# Mutating a nanobody against a SUKH-3 domain protein

The target is a SUKH-3 domain containing protein from Actinomycetes: MASRFGRLPDGWTLARVAQVAMAEDAALMPLHTPVLLDGTPVQPSLIIQVGGLCVVREDGYLVGGMDDSGVISCWASYGDDLADVLRGL

The starting nanobody, numbered sequentially along its chain: EVQLVESGGGVVQPGGSLRLSCAASGSNSRRVVMYWYRQAAGIERELIATIRDSGSTYYVDSVKGRFTISRDNSENTMYLQMNSLRAEDTGLYYCAAIVIERLRAYTYWGQGTLVTVSS

Predicted starting complex, target first:
């Protein structure tokens, strides 16, 4: 049971995420990780760390970075297609 | 590297208007989001408005309906139209930008422009 972590969309793996983003690796992060959009908490359904960035699904995909205290601050919205988001990184 | 320069601050009476500008120069790296922050004396900077490369915007409740953020990509300039100004809007106004390059995010700040709202 993976309720602590989100699920990638059908047909995706972390290896594919890393490949599409041209990153060395990718990792899922726990859903309880604090995530802010414009200073306001959001409730993510998926959090992926890709290089120095985080890709976060709430309704669509957001992109952000993690600070030293472990908080993800999101500053970009990229719609609903994970491949398009990853190619835009 | 990106440099951000604010302008348009000044002294204005309550109820008045100002238009701030934030001119970006340097690298044409992708600026995915730009912000306006303000800082009153003795208080930490607060985010007040956001504009993303998609065109979507965000405002803190205290400025909704009075302030409008906008962006002119042809001139590499972001604006903040401030209407119905109040004494509590007094402060140093900063622009900031997030630039993504090679899976890294970089934050750039301007030096600030002072807005004083006094009767």
């Amino acid at each position: 049971m993976a309720s602590r972590f989100g699920r990638l969309p059908d047909g995706w793996t972390l290896a594919r995420v890393a490949q599409v983003a041209m990153a060395e690796d990718a990792a899922l992060m726990p859903l309880h990780t604090p995530v802010l959009l414009d200073g306001t908490p959001v409730q993510p359904s998926l959090i992926i760390q890709v290089g120095g960035l985080c890709v976060v699904r709430e309704d669509g995909y957001l992109v952000g970075g993690m600070d030293d205290s472990g908080v993800i601050s999101c500053w970009a919205s990229y719609g609903d297609d994970l491949a398009d988001v990853l190619r835009g990184l | 590297e990106v440099q951000l320069v604010e302008s348009g601050g000044g002294v204005v009476q309550p109820g008045g208007s100002l238009r701030l500008s934030c001119a970006a120069s340097g690298s044409n790296s992708r600026r995915v989001v730009m912000y306006w922050y303000r800082q009153a004396a003795g208080i930490e900077r607060e985010l007040i408005a956001t504009i993303r490369d998609s065109g979507s915007t965000y405002y803190v409740d205290s400025v909704k309906g009075r302030f409008t953020i906008s962006r002119d990509n042809s001139e590499n300039t972001m604006y903040l139209q401030m209407n119905s100004l109040r004494a509590e809007d007094t402060g140093l106004y900063y622009c900031a930008a997030i630039v993504i390059e090679r899976l890294r995010a970089y934050t750039y700040w301007g030096q600030g422009t002072l807005v004083t709202v006094s009767s």

Every structure and outcome here is a computed prediction, and none is a laboratory measurement.

## Round 1: V33→A

The binder's V33, in CDR1, rests against the target's W75. What happens if it shrinks to alanine?

The design is predicted to bind better, and the mutation is kept. A33 still touches W75, so a methyl group seems sufficient here, perhaps giving the bulky indole ring more room than branched valine does.

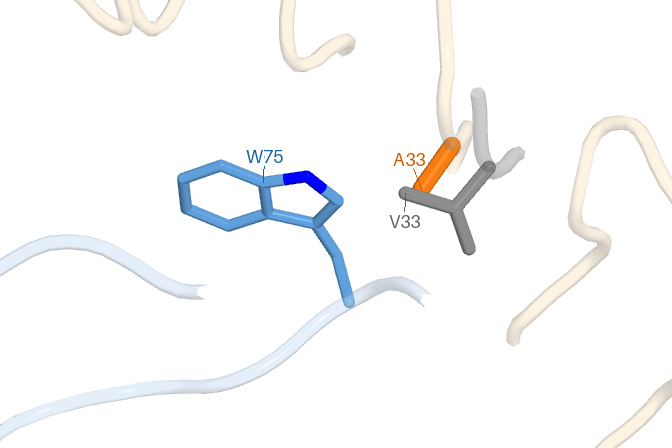
V33→A beside the target's W75, with the old side chain gray, the new one orange and the target blue. Each close-up shows one of several predicted models, with close polar atoms joined by dashes; the text follows the consensus of the predictions, so the two can differ.

## Round 2: N28→S, R52→T

In CDR1, N28 has no lasting target contact, while R52 in CDR2 forms a salt bridge with the target's D38. How do serine and threonine fare?

The predicted effect is negative, and neither is kept. S28 stays out of contact, T52 touches target A76, and binder D53 gains a hydrogen bond to target Y78. But D38 loses the salt bridge and its contacts with binder L47 and T50. A short, neutral threonine probably cannot serve this acidic patch.

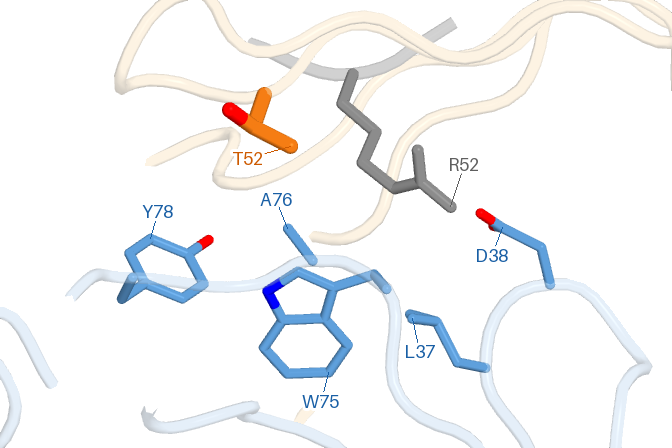
R52→T near the target's D38, W75, A76 and Y78.

## Round 3: R52→K, L103→Y

In CDR3, L103 lies against the target's A23 and L89 and makes a backbone hydrogen bond with its G52. What if it becomes tyrosine while lysine replaces binder R52, the partner of target D38?

The variant is far less likely to bind, by the model, and is dropped. No reliable binding arrangement emerges, so contacts cannot explain the result. Keeping a positive charge at 52 is not enough in this combination.

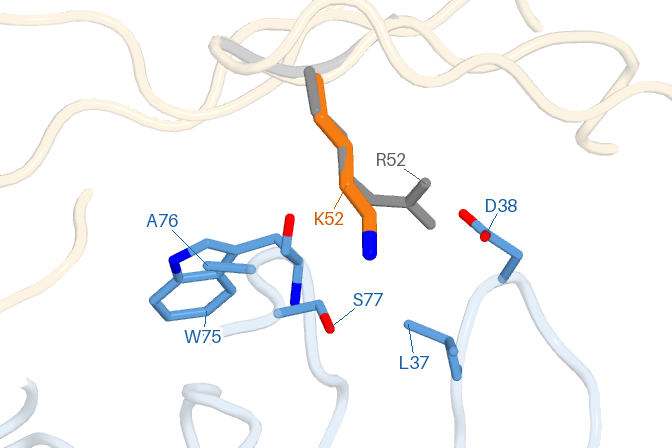
R52→K overlaid on the earlier pose, near the target's D38, W75 and A76.

## Round 4: T50→N, R52→N, L103→F

The binder's T50 and R52 both bond to target D38, and its L103 touches target A23 and L89. Do two asparagines and a phenylalanine suit these sites?

They are expected to reduce affinity sharply and are discarded. The nanobody cannot be placed with confidence. Losing the charge opposite D38 or crowding the leucine's site could each be responsible.

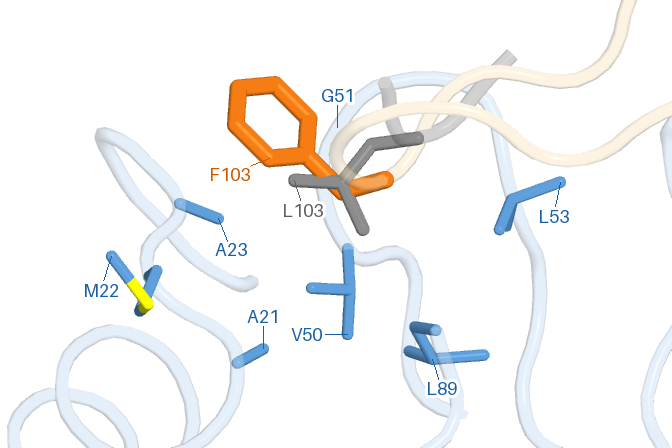
L103→F among the target's A23, V50, L53 and L89.

## Round 5: R52→T, I98→L, L103→M

In CDR3, I98 leans on target W75, and L103 on target A23 and L89. What if both take other nonpolar side chains while threonine replaces the binder's salt-bridging R52?

Predicted binding is much worse, so the best design so far still carries only V33→A. There is no dependable pose to inspect. The drop exceeds that of round 2, which also included R52→T, suggesting that the CDR3 mutations add a cost.

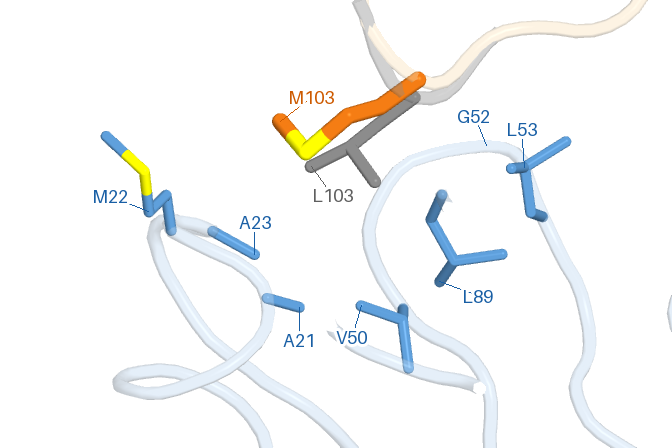
L103→M overlaid on the earlier pose, near the target's A23, V50 and L89.

## Round 6: Y35→G, Y58→W

The binder's Y35, in CDR1, only grazes target W75, while Y58 in CDR2 lies against target D38. What comes of removing one ring and enlarging the other?

The pair is expected to enhance affinity, and both mutations go forward. G35 has no stable contact, W58 covers target D38 and G39, and binder T50 now also presses against D38. The broader ring may help, or the space freed at 35 may; this round cannot separate them.

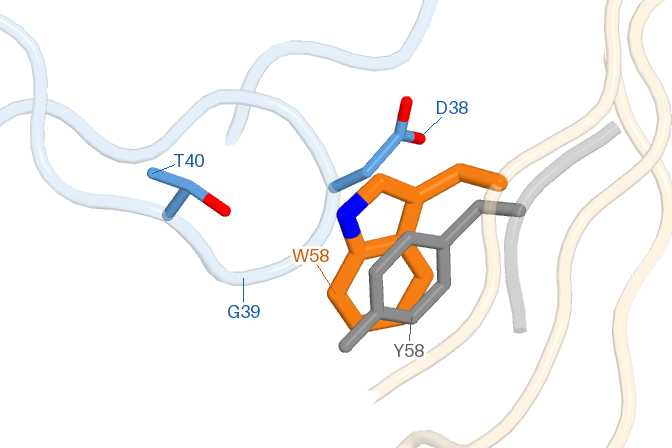
Y58→W beside the target's D38, G39 and T40.

## Round 7: I98→M, I100→M, L103→I

Within CDR3, I98 touches target W75, I100 touches target L53 and W75, and L103 touches target A23 and L89. Can other hydrophobic residues of similar size do these jobs?

The predicted effect is strongly negative, and the set is rejected. With no trustworthy pose, the cause stays open, although side-chain shape plausibly matters here as well as hydrophobicity.

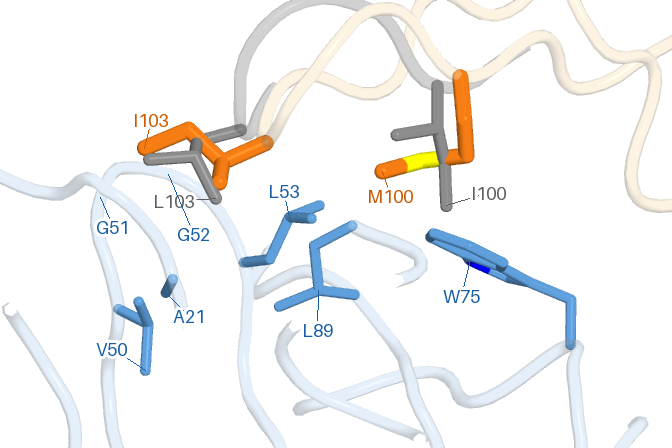
L103→I and I100→M overlaid on the earlier pose, near the target's L53, W75 and L89.

## Round 8: R30→N, W58→F, I98→L

In CDR1, R30 hydrogen-bonds to the target backbone at G88 and L89. Binder W58 covers target D38 and G39, and binder I98 meets target W75. What do asparagine, phenylalanine and leucine change?

The variant is predicted to bind worse and is set aside. N30 bonds to target Y78 and G88, L98 still meets W75, and CDR3 gains packing elsewhere. However, F58 touches only D38, and binder T50 loses its hold on that aspartate. These losses may outweigh the gains.

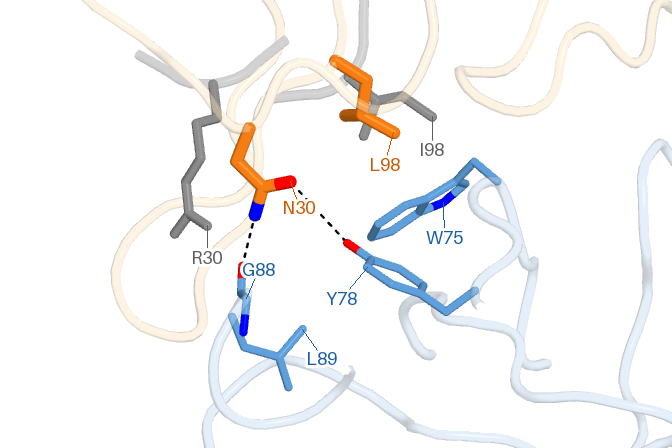
R30→N and I98→L with the target's W75, Y78, G88 and L89.

## Round 9: R104→Y, A105→V

Further along CDR3, R104 brushes target L53 and A105 sits against target W75. How does the interface respond to tyrosine and valine?

By the model, this design is more likely to bind, and it becomes the best design so far. Y104 lies on target G52, and V105 meets target L53 and G64. Binder L103 gains a backbone hydrogen bond with L53, while binder I100 trades target W75 for V63. Glycines leave the target backbone accessible, so the new side chains may settle the loop closely against it.

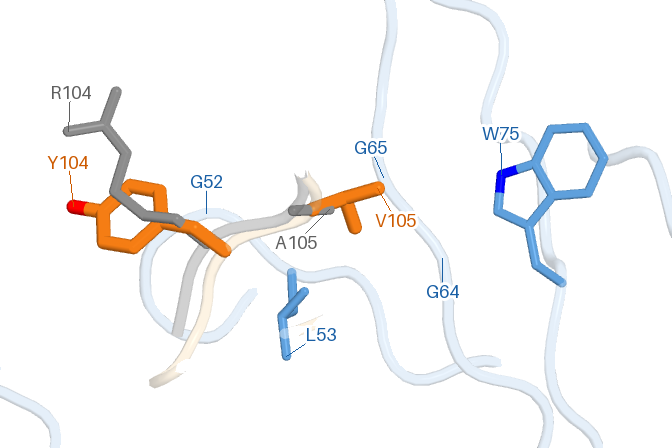
A105→V and R104→Y near the target's G52, L53, G64 and W75.

## Round 10: W58→Y, Y104→R

Binder W58 now covers target D38 and G39 and hydrogen-bonds to T40, while binder Y104 rests on target G52. What if both return to their starting residues?

The reversal is expected to reduce affinity greatly and is not adopted. No convincing pose remains to explain why. Both residues were compatible with the starting interface, so their effect probably depends on the surrounding sequence.

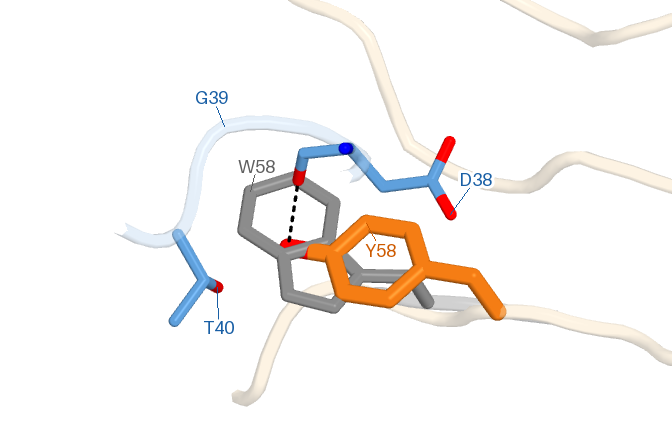
W58→Y next to the target's D38, G39 and T40.

## Round 11: G35→T, D53→E, W58→Y

Neither G35 in CDR1 nor D53 in CDR2 consistently touches the target. What if they become threonine and glutamate while binder W58, lying along target D38 to T40, again becomes tyrosine?

The design is predicted to bind far better, and all three mutations are kept. E53 hydrogen-bonds to target Y78, plausibly because glutamate reaches further than aspartate. T35 makes no regular contact, and Y58 touches only D38. Binder R52 exchanges a bond to target S77 for one to the W75 backbone and meets A76. Binder I100 regains W75, although T50 lets go of D38.

Since W58→Y also appears in round 10, it seems unlikely to explain the gain alone, but no mutation here is isolated.

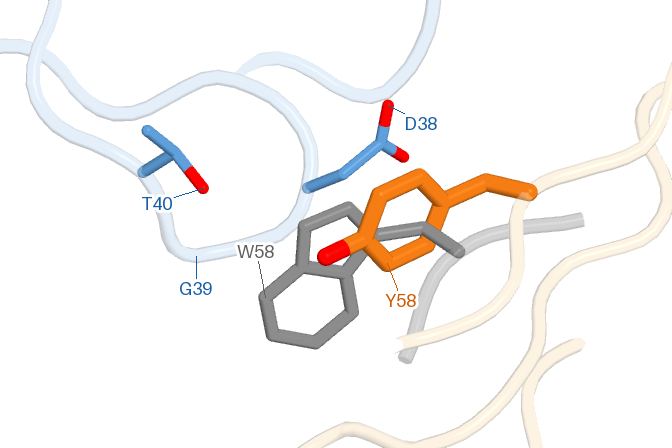
W58→Y at the target loop containing D38, G39 and T40.

## Round 12: M34→E, R52→T, Y104→S

Binder R52 now engages target D38, W75 and A76, binder Y104 covers target G52, and M34 in CDR1 has no consistent target contact. Where do these three polar replacements lead?

They make binding much less likely, by the model, and are dropped. The nanobody shifts, T52 only skims the target, and E34 and S104 hold no contact. CDR3 also loses its bonds to the target backbone at A21 and L53. Removing the arginine is a likely cause, and a charge at 34, which usually faces the nanobody core, may add to it.

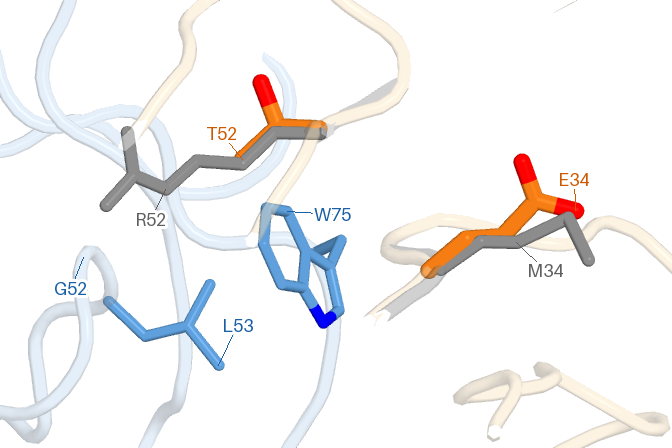
R52→T and M34→E near the target's G52, L53 and W75, with the old binder laid onto the new pose.

## Round 13: R31→I, S54→D, Y104→S

R31 in CDR1 and S54 in CDR2 have no regular target partners. What happens when they become isoleucine and aspartate, and serine replaces the binder's Y104 on target G52?

Predicted binding is about the same, and the best design so far stands. I31 and D54 remain out of contact, and S104 just brushes target L53. Binder R102 loses contacts with target A21 and M22, and L103 its backbone bond to L53. The contacts do not explain why this costs so little, but the ring at 104 appears dispensable here.

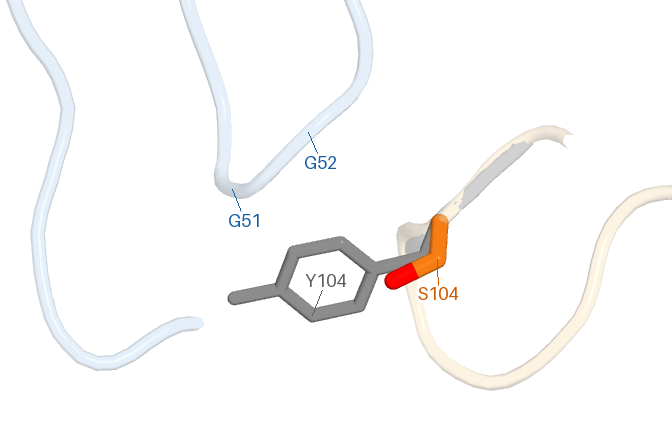
Y104→S beside the target's G51 and G52.

## Round 14: I100→F, L103→V

Binder I100 touches target L53 and W75, while binder L103 nestles among target A23, V50 and L89 and pairs with the G52 and L53 backbone. What if the first grows and the second shrinks?

The variant is predicted to bind far worse and is discarded. Its placement is too uncertain to read contacts from. Valine may fall short of the leucine's partners, or phenylalanine may crowd W75.

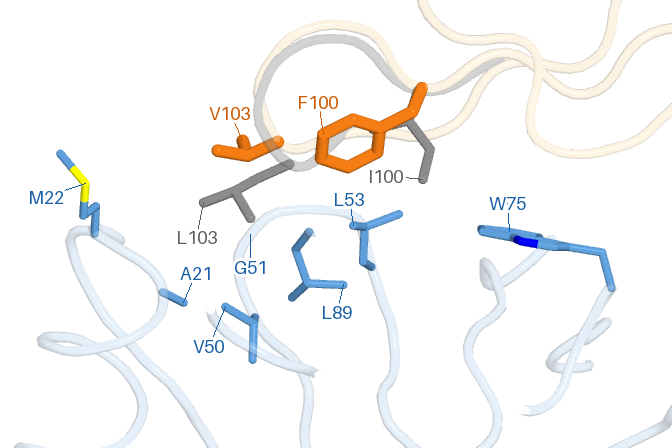
L103→V and I100→F overlaid on the earlier pose, near the target's V50, L53, W75 and L89.

## Round 15: Y58→R, Y104→H, V105→L

The binder's Y58 lies on target D38, its Y104 on target G52, and its V105 on target L53 and W75. How do arginine, histidine and leucine compare?

The predicted effect is large and negative, so none is retained. R58 touches target D38 and T40 without forming a salt bridge, H104 makes only glancing contact, and L105 meets target G64 and W75. Binder T50 regains D38, but binder V32 and I100 lose W75, and R52 loses target A76. The longer leucine may disturb the fit around W75, though its share is unknown.

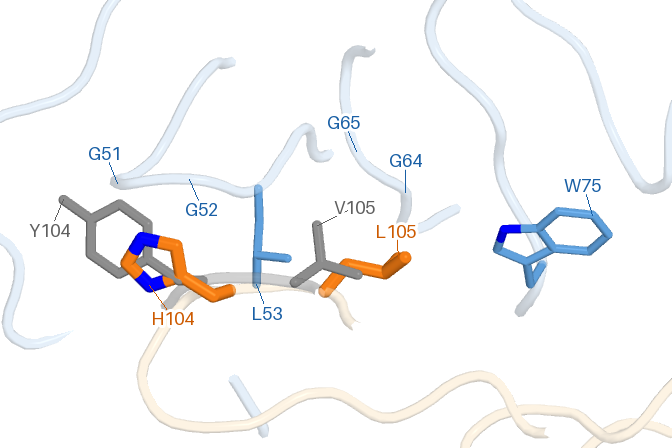
V105→L and Y104→H near the target's G52, L53, G64 and W75.

## Round 16: R102→K

In CDR3, R102 hydrogen-bonds to the target backbone at A21 and M22 and lies against M22. Does a switch to lysine matter?

Expected affinity is essentially unchanged, and arginine stays. K102 holds no lasting contact, and binder L103 loses target V50. These interactions apparently contribute little, perhaps because water can satisfy the same backbone groups.

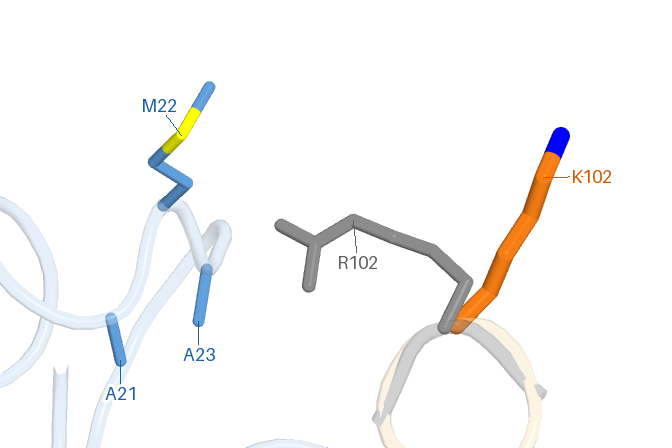
R102→K beside the target's A21, M22 and A23.

## Round 17: I98→Q, I100→M, V105→W

The binder's I98, I100 and V105 all touch target W75, and the latter two also meet target L53. What do glutamine, methionine and tryptophan do to this cluster?

They are expected to reduce affinity and are not kept. Q98 touches and hydrogen-bonds to W75, M100 leaves it for target L89 while keeping L53, and W105 spreads over target L53, V63 to G65 and W75. Binder L47 and T50 gain contacts, while V32, R102 and L103 lose some. Wider coverage may not repay disturbing a snug nonpolar cluster.

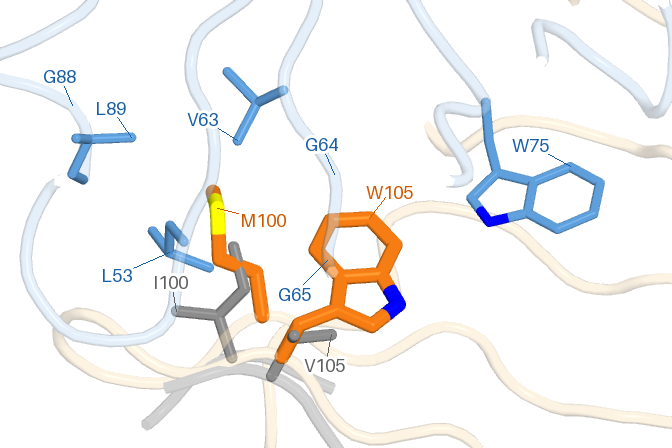
V105→W and I100→M among the target's L53, V63, G64, W75 and L89.

## What this target wants from a binder

The best design overall comes from round 11. It carries V33→A, Y35→T, D53→E, R104→Y and A105→V, and is predicted to bind far better than the start, with a confidently modelled interface.

Its sequence is: EVQLVESGGGVVQPGGSLRLSCAASGSNSRRVAMTWYRQAAGIERELIATIRESGSTYYVDSVKGRFTISRDNSENTMYLQMNSLRAEDTGLYYCAAIVIERLYVYTYWGQGTLVTVSS

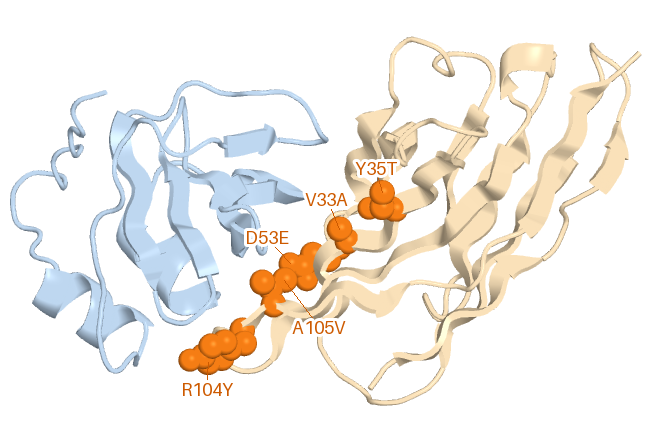
The final complex, with the target pale blue, the binder pale orange and side chains that differ from the start as orange spheres.

The predictions favor compact nonpolar side chains around the target's W75 and L53, supplied by binder V32, A33, I98, I100 and V105. Of these, only alanine at 33 shows a benefit in isolation. They also favor arginine at binder position 52, opposite target D38, and leucine at 103, among target A23, V50 and L89, with its backbone bonded to G52 and L53. An aromatic residue at binder position 58 and a glutamate at 53 reaching target Y78 complete the preferred arrangement, while 102 and 104 tolerate some change.

The predictions argue against replacing binder R52 or L103, reshaping I98 and I100, or going larger than valine at 105. Every such variant is predicted to bind worse, although each carries several mutations that may share the blame.